# Side-chain replacements in a minibinder against Hcp

The target is the secreted protein Hcp from Alphaproteobacteria.

Target sequence: MPIPAYLTLSGANQGDMSAGASGADSIGTLSKSDHENEIQVQAFKMNIMVPKDPQSGQPTGRRVHTGVTLTKVMDKSSPMIMQALATGEQIKKAIFKFFRTSSAGTQELYYTIELQEALITDVTPWFPNALEVVNGPIGHMEDVSMSYKKITTTHEVAGTSGADDWNA

Starting binder sequence: DEEEEEEEILEELEELLGKPPEEISAEEFQRVMKKFMKYVKRSDGGWNEKTIEIYLLMHEVMRRMLHAKKKKKKKKKKQ

Modelled complex:
């Protein structure tokens, strides 16, 4: 079973948008006591690619960061994120923390993705067909998309990292 | 009173949905959003059905406003 990721968002106007986002008064039984002030992320994807000539396979341009999309339940951060989209508020930092089960059976932070100078680009609320039994545990969700100018990735166990300021 | 806050927010959202989206100001939307944020902070035990209803209505207002902005930019480019 995948372990949720956790996100902190720092907005230029609203400040800490993730405060209280995963408290029991926000997400109910999904709440974990050590993550109450972080946004619980159920799915995450991102894409970085280098355009290539189909015939030669040679690069034709610089890398492109197409963005990040995450899936979360509706929580206390949801109105602040919607406002950031509506106003074009810059997200100073967005930090995704990824966890895995250690050899000792505990959950450990093993990977971090930090986005800087980001923007919320889309918010799409959804929920699956409630009449299907497989969807019974899935509540009201939203997909949030972001663009960014700077990214830092870190493997926290190996101590390795990479960074890109892709508009430079 | 939570029920009074819910009713006030819903009435304001229904008013905004009844206007042409190009006539909805950013300040009007932000005012309703601010009221909703205060309401959500006072809630215990997560989002109930009414909270979700309000959020979805706010998303619809925002969607209409953003679409109207795109339509207005398109018209200016043609001139």
């Amino acid at each position: 079973m995948p372990i949720p990721a956790y996100l902190t968002l720092s907005g230029a106007n609203q400040g800490d948008m993730s405060a209280g986002a995963s408290g029991a008064d926000s997400i109910g039984t999904l709440s974990k006591s050590d993550h109450e002030n972080e946004i619980q992320v159920q799915a995450f994807k991102m894409n970085i690619m280098v355009p290539k000539d189909p015939q030669s396979g040679q690069p034709t341009g610089r890398r492109v960061h197409t963005g990040v999309t995450l899936t979360k339940v509706m929580d206390k951060s949801s109105p602040m994120i919607m406002q950031a989209l509506a106003t074009g508020e810059q997200i100073k930092k967005a930090i995704f923390k990824f966890f895995r089960t250690s050899s000792a059976g505990t959950q450990e932070l093993y990977y971090t993705i930090e986005l800087q100078e980001a923007l919320i680009t889309d918010v799409t609320p959804w929920f699956p067909n409630a009449l299907e039994v497989v969807n019974g545990p899935i509540g009201h969700m939203e997909d949030v998309s972001m663009s960014y100018k700077k990214i830092t990735t870190t493997h926290e166990v190996a101590g390795t990292s990479g960074a890109d300021d892709w508009n430079a | 009173d939570e029920e009074e806050e819910e009713e006030e927010i819903l009435e304001e959202l229904e008013e905004l949905l009844g206007k042409p989206p190009e006539e909805i100001s950013a300040e009007e939307f932000q005012r309703v959003m601010k009221k909703f944020m205060k309401y959500v902070k006072r809630s215990d035990g997560g989002w109930n059905e009414k909270t979700i209803e309000i959020y979805l209505l706010m998303h619809e207002v925002m969607r209409r406003m953003l679409h109207a902005k795109k339509k207005k930019k398109k018209k200016k480019k043609k001139q």

All structures here are predicted, and the binding outcomes are computed from them rather than measured.

1. We try p.Met37Val, and binding to the target rises sharply, per model. In the binder's second helix, Met37 lies against target Pro79, Met80 and Gln83, and valine keeps all three. What changes is the surrounding packing: binder Val40 gains target Pro79, binder Lys41 gains Met80, and binder Met33 trades Pro79 for Ala86, which binder Phe29 gives up. The shorter side chain probably lets the two helices settle together more snugly. This mutant becomes the parent.

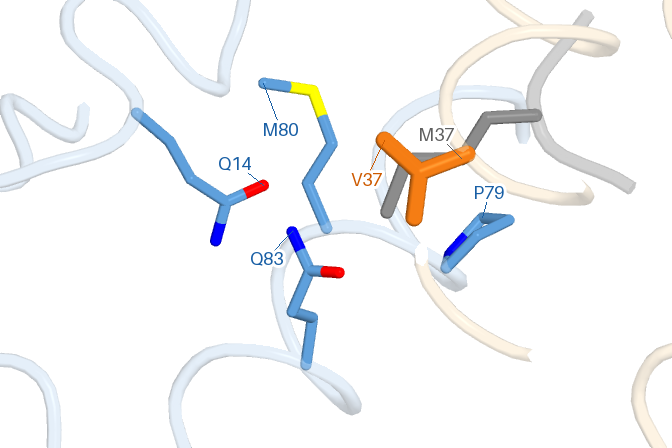
The p.Met37Val replacement near target Pro79, Met80 and Gln83, with the old side chain gray, the new one orange and target residues blue. In every panel, a dashed line is a polar contact in that particular model; the text counts only contacts that most of the models share.

2. The p.Met33Glu variant loses a great deal of predicted affinity. One turn back along the same helix, Met33 rests on target Gln83 and Ala86, whereas glutamate reaches only Gln83. The likely cost is twofold: a hydrophobic contact goes, and a carboxylate arrives where it is partly shielded from water with no positive partner. We keep methionine.

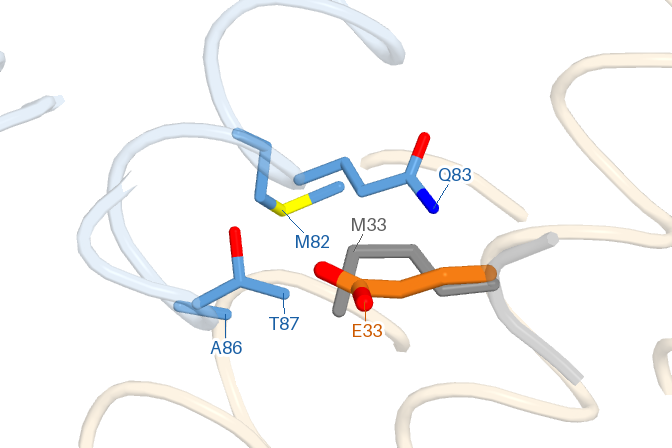
Binder p.Met33Glu with target Met82, Gln83, Ala86 and Thr87.

3. p.Gly18Ala makes predicted binding essentially no different. Alanine generally suits a helix better than glycine, but this position in the binder's first helix has no lasting contact with the target either way. The parent stands.

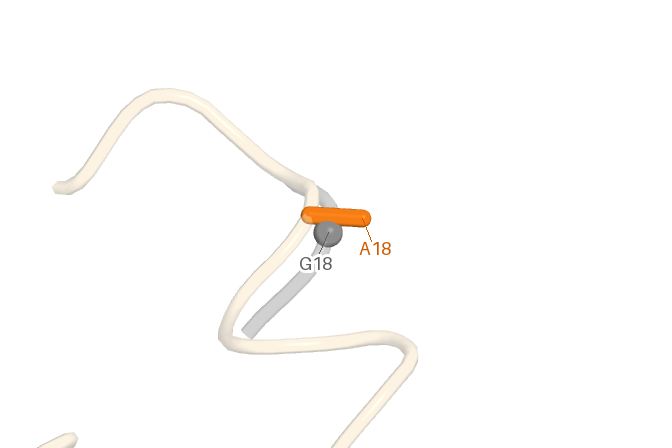
Binder p.Gly18Ala, with no target residue near enough to draw.

4. With p.Lys34Arg+p.His59Leu, binding rises in the model. Position 34, in the second helix, only grazes target Gln83 as either lysine or arginine. In the third helix, His59 contacts target Met82 and Pro125 and hydrogen-bonds to the backbone of Val123. Leucine gives up that bond but packs against all three residues. A nonpolar side chain on a nonpolar patch is the more plausible source of the gain, though the pairing prevents us from crediting either replacement alone. Both go into the new parent.

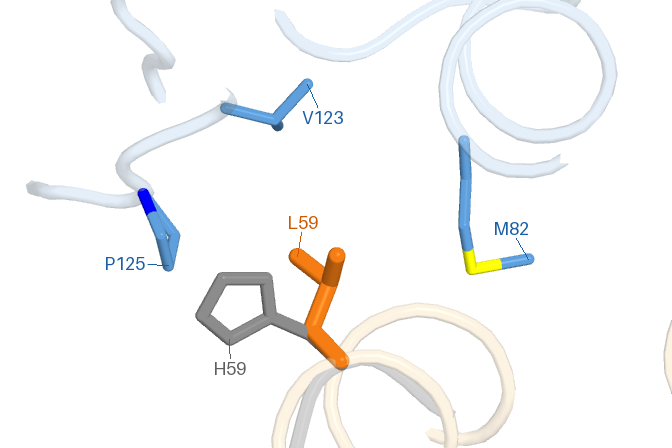
Binder p.His59Leu with target Met82, Val123 and Pro125.

5. The p.Lys41Gln variant keeps its predicted affinity. Late in the second helix, Lys41 leans on target Met80, and glutamine does the same. The contact presumably uses the aliphatic stem that both residues have, with little need for the charge. Lysine stays.

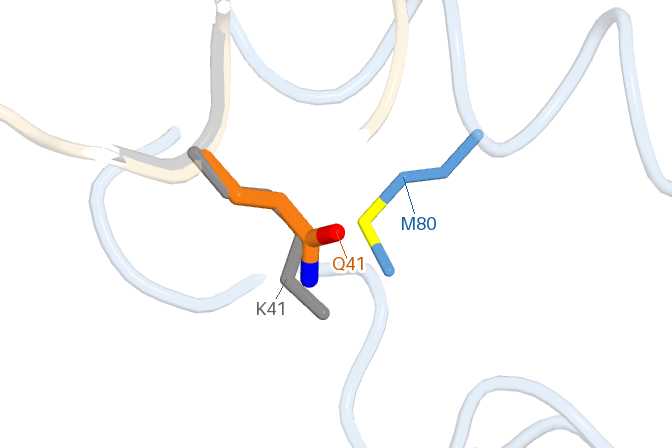
Binder p.Lys41Gln beside target Met80.

6. p.Leu10Ala+p.Trp47Phe makes modelled binding weaker. Position 10, in the first helix, has no steady target contact before or after. Trp47, in the loop between the second and third helices, spreads across target Ser26, Met74, Asp75, Lys76, Ser78 and Pro79, and hydrogen-bonds to the Met74 backbone. Phenylalanine loses that bond and the Ser78 contact, while its main chain bonds to that of target Asp25. The smaller ring is the natural suspect, but alanine at 10 could also loosen the binder's fold. Neither is kept.

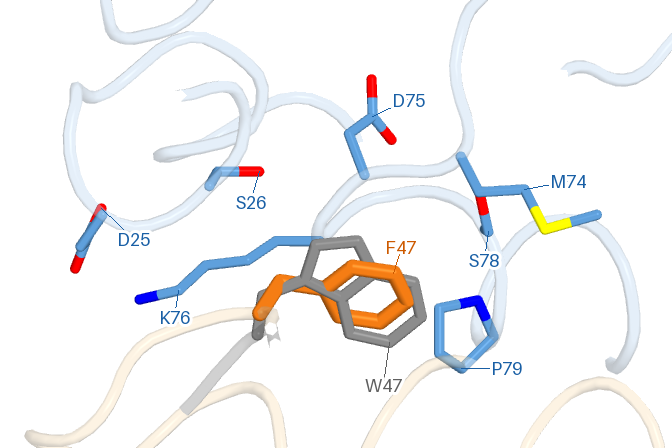
Binder p.Trp47Phe among target Asp25, Ser26, Met74, Asp75, Lys76, Ser78 and Pro79.

7. On trying p.Lys69Glu, we see computed binding hold steady. This reverses a charge far along the third helix, where neither side chain engages the target consistently. The parent is unchanged.

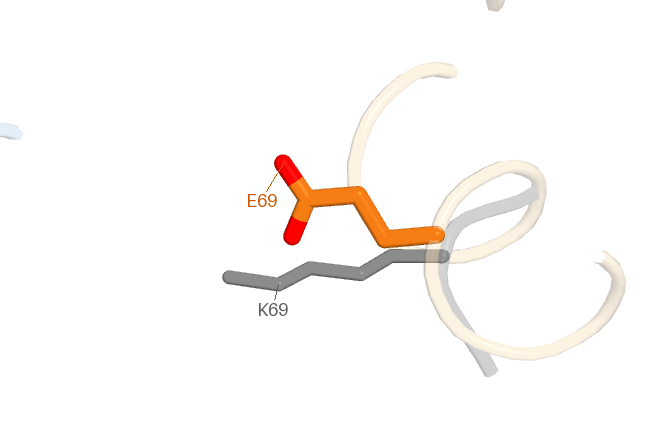
Binder p.Lys69Glu, with no target residue within drawing range.

8. The p.Leu59Val variant is predicted to lose affinity. Valine still touches target Met82 and Pro125 but no longer reaches Val123, and binder Met33 loses its contact with Met82. Being hydrophobic is apparently not enough here: the patch seems to need leucine's extra length, and a beta-branched residue is also less comfortable in a helix. Leucine stays.

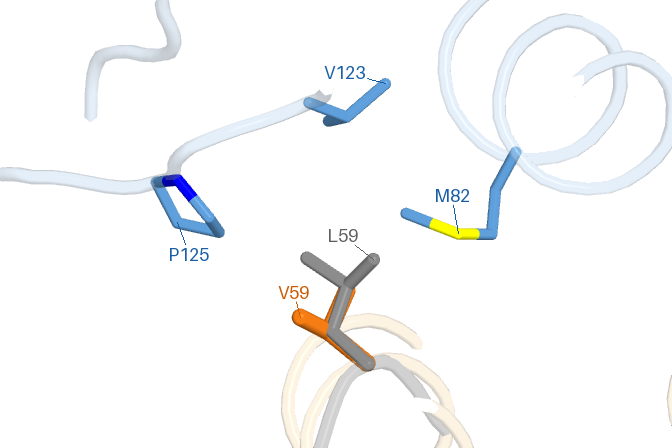
Binder p.Leu59Val against target Met82, Val123 and Pro125.

9. p.Tyr55Glu leaves predicted binding about where it was. From the third helix, Tyr55 packs against target Met74, Ser78, Pro79, Met82 and Glu142, and hydrogen-bonds to Glu142. Glutamate retains Met74, Ser78 and Met82, but loses the bond and puts a negative charge near that of Glu142. One would expect a penalty, and the contacts do not explain its absence. We stay with tyrosine.

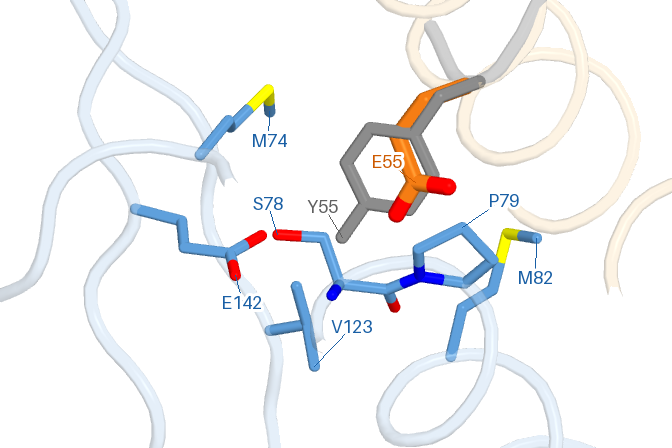
Binder p.Tyr55Glu with target Met74, Ser78, Pro79, Met82 and Glu142.

10. We try p.Met33Glu on the current parent, and modelled binding drops steeply. Here Met33 contacts target Met82, Gln83 and Ala86. The mutant cannot be placed on the target with confidence, so we have no new contacts to interpret. The result agrees with mutant 2 and suggests that this largely nonpolar spot accommodates a carboxylate poorly. Methionine is retained.

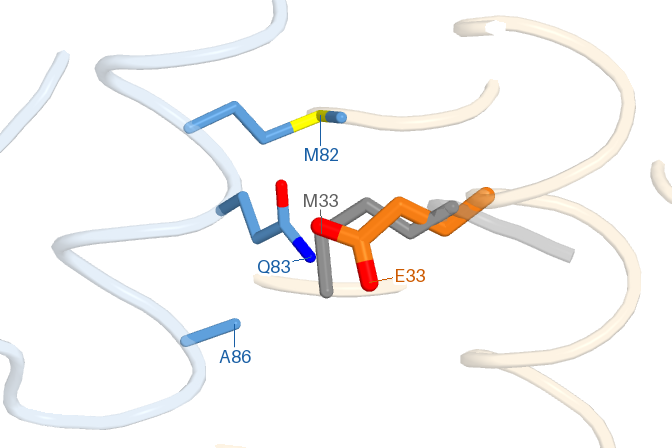
Binder p.Met33Glu near target Met82, Gln83 and Ala86.

11. The p.Arg42Thr variant gains predicted affinity. Neither residue, near the end of the second helix, makes a steady target contact, and the only interface change is that binder Trp47 loses its hydrogen bond to the target Met74 backbone. The contacts do not account for the gain, though an indirect effect on the nearby binder loop is possible. This mutant becomes the parent.

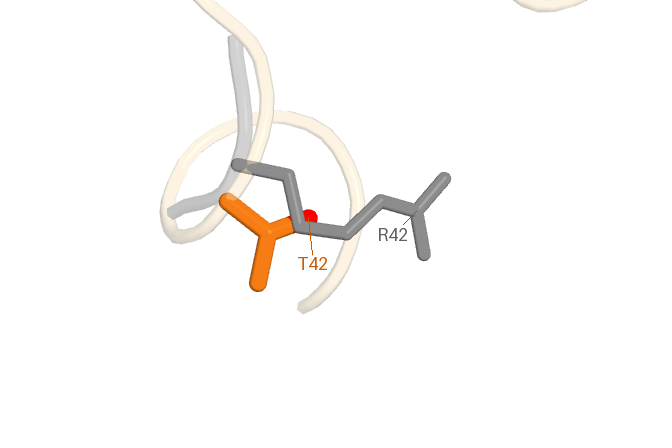
Binder p.Arg42Thr, with no target residue close enough to show.

12. p.Lys41Gln, on this parent, makes computed binding much the same. Glutamine keeps the contact with target Met80 and now adds a hydrogen bond to the backbone of target Lys76. Such a bond may do little more than replace one to water. Lysine again stays.

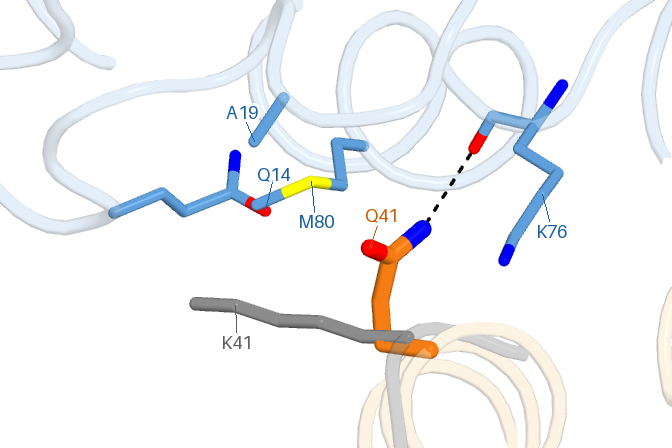
Binder p.Lys41Gln with target Gln14, Ala19, Lys76 and Met80.

13. With p.Trp47Phe alone, binding drops, per model. Phenylalanine again loses target Ser78 and forms the main-chain bond to Asp25. Binder Val40 picks up target Lys76 and binder Ile52 picks up His140, without making up the difference. So this replacement is costly even with Leu10 intact. Since the parent already lacks the hydrogen bond to Met74, the advantage of tryptophan probably lies in its broader ring. The parent stands.

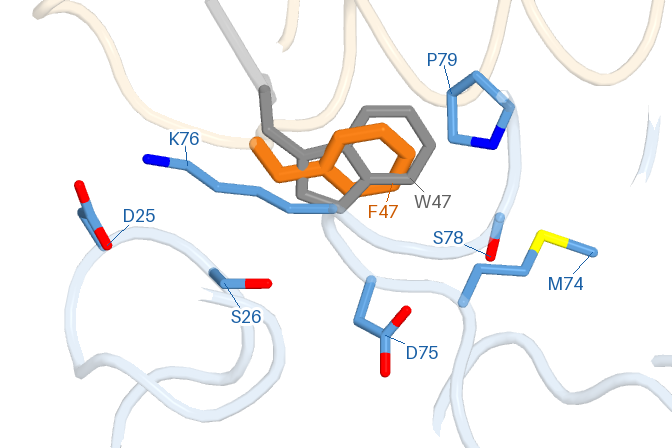
Binder p.Trp47Phe with target Asp25, Ser26, Met74, Asp75, Lys76, Ser78 and Pro79.

14. The p.Trp47Phe+p.Ile52Met variant loses affinity in the prediction. Early in the third helix, Ile52 only brushes target Met74 and His140, while the longer methionine packs against both. Binder Val40 again gains target Lys76. Phe47 makes its main-chain bond to target Asp25 but now misses both Ser26 and Ser78. The added packing at 52 does not appear to compensate for the smaller ring, and neither replacement is kept.

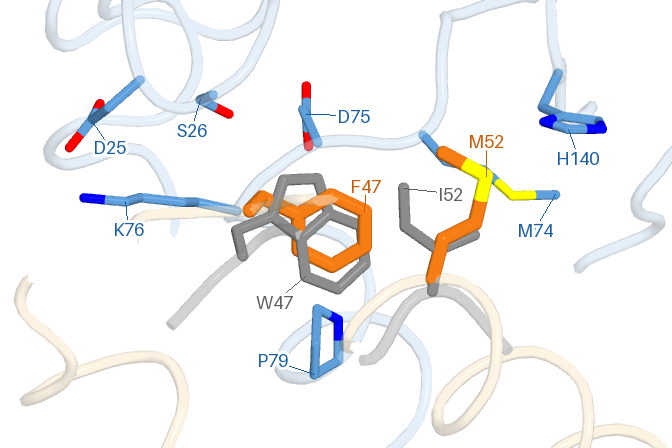
Binder p.Trp47Phe+p.Ile52Met with target Asp25, Ser26, Met74, Asp75, Lys76, Pro79 and His140.

15. p.Ile52Met by itself makes no real difference to predicted binding. Methionine again packs on target Met74 and His140, while binder Trp47 loses Ser78. This points to phenylalanine as the cause of the drop in mutant 14, and suggests that the Ser78 contact alone does not explain the preference for tryptophan. Isoleucine stays.

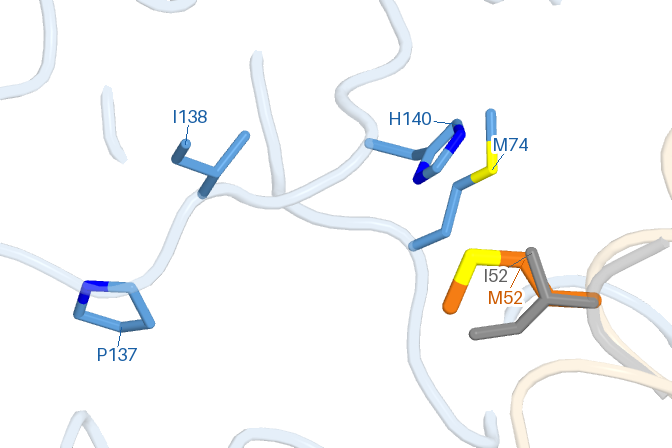
Binder p.Ile52Met with target Met74, Pro137, Ile138 and His140.

The best design is mutant 11, carrying p.Lys34Arg+p.Met37Val+p.Arg42Thr+p.His59Leu. It is predicted to bind far better than the starting binder, and its interface is modelled with confidence.

Final binder sequence: DEEEEEEEILEELEELLGKPPEEISAEEFQRVMRKFVKYVKTSDGGWNEKTIEIYLLMLEVMRRMLHAKKKKKKKKKKQ

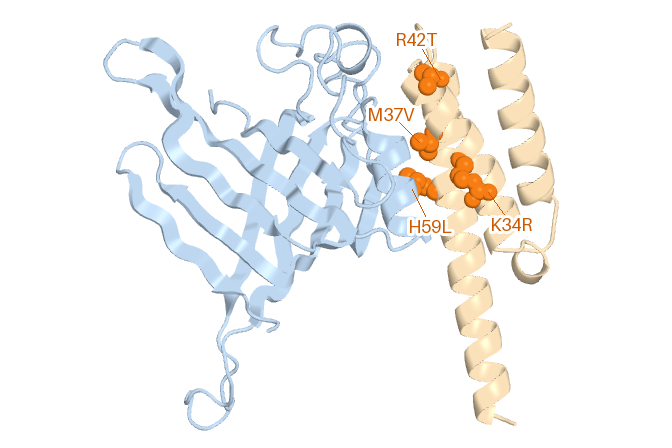
The final complex, with the target pale blue, the binder pale orange and the side chains that differ from the start shown as orange spheres.

On this target, the predictions favor well-fitted nonpolar packing around the helix running from Ser78 to Thr87. The binder's second helix covers it with Met33, Phe36, Val37, Val40 and Lys41. The third helix adds Tyr55, Leu56, Met58, Leu59 and Met62, most of which converge on target Met82. Size matters in both directions: compact valine is preferred to methionine at binder position 37, while position 59 favors leucine, long enough to reach target Val123. Position 33 favors a hydrophobic residue such as methionine against target Met82 and Ala86, and loop position 47 favors tryptophan's broad ring over target Met74 to Pro79. Thr42 is favored too, for reasons the contacts leave open.

The replacements to avoid, by these predictions, are glutamate at 33, phenylalanine at 47 and valine at 59. Binder positions 18, 41, 52, 55 and 69 tolerate the alternatives tried, and individual hydrogen bonds are a poorer guide to modelled binding here than the fit of the nonpolar side chains.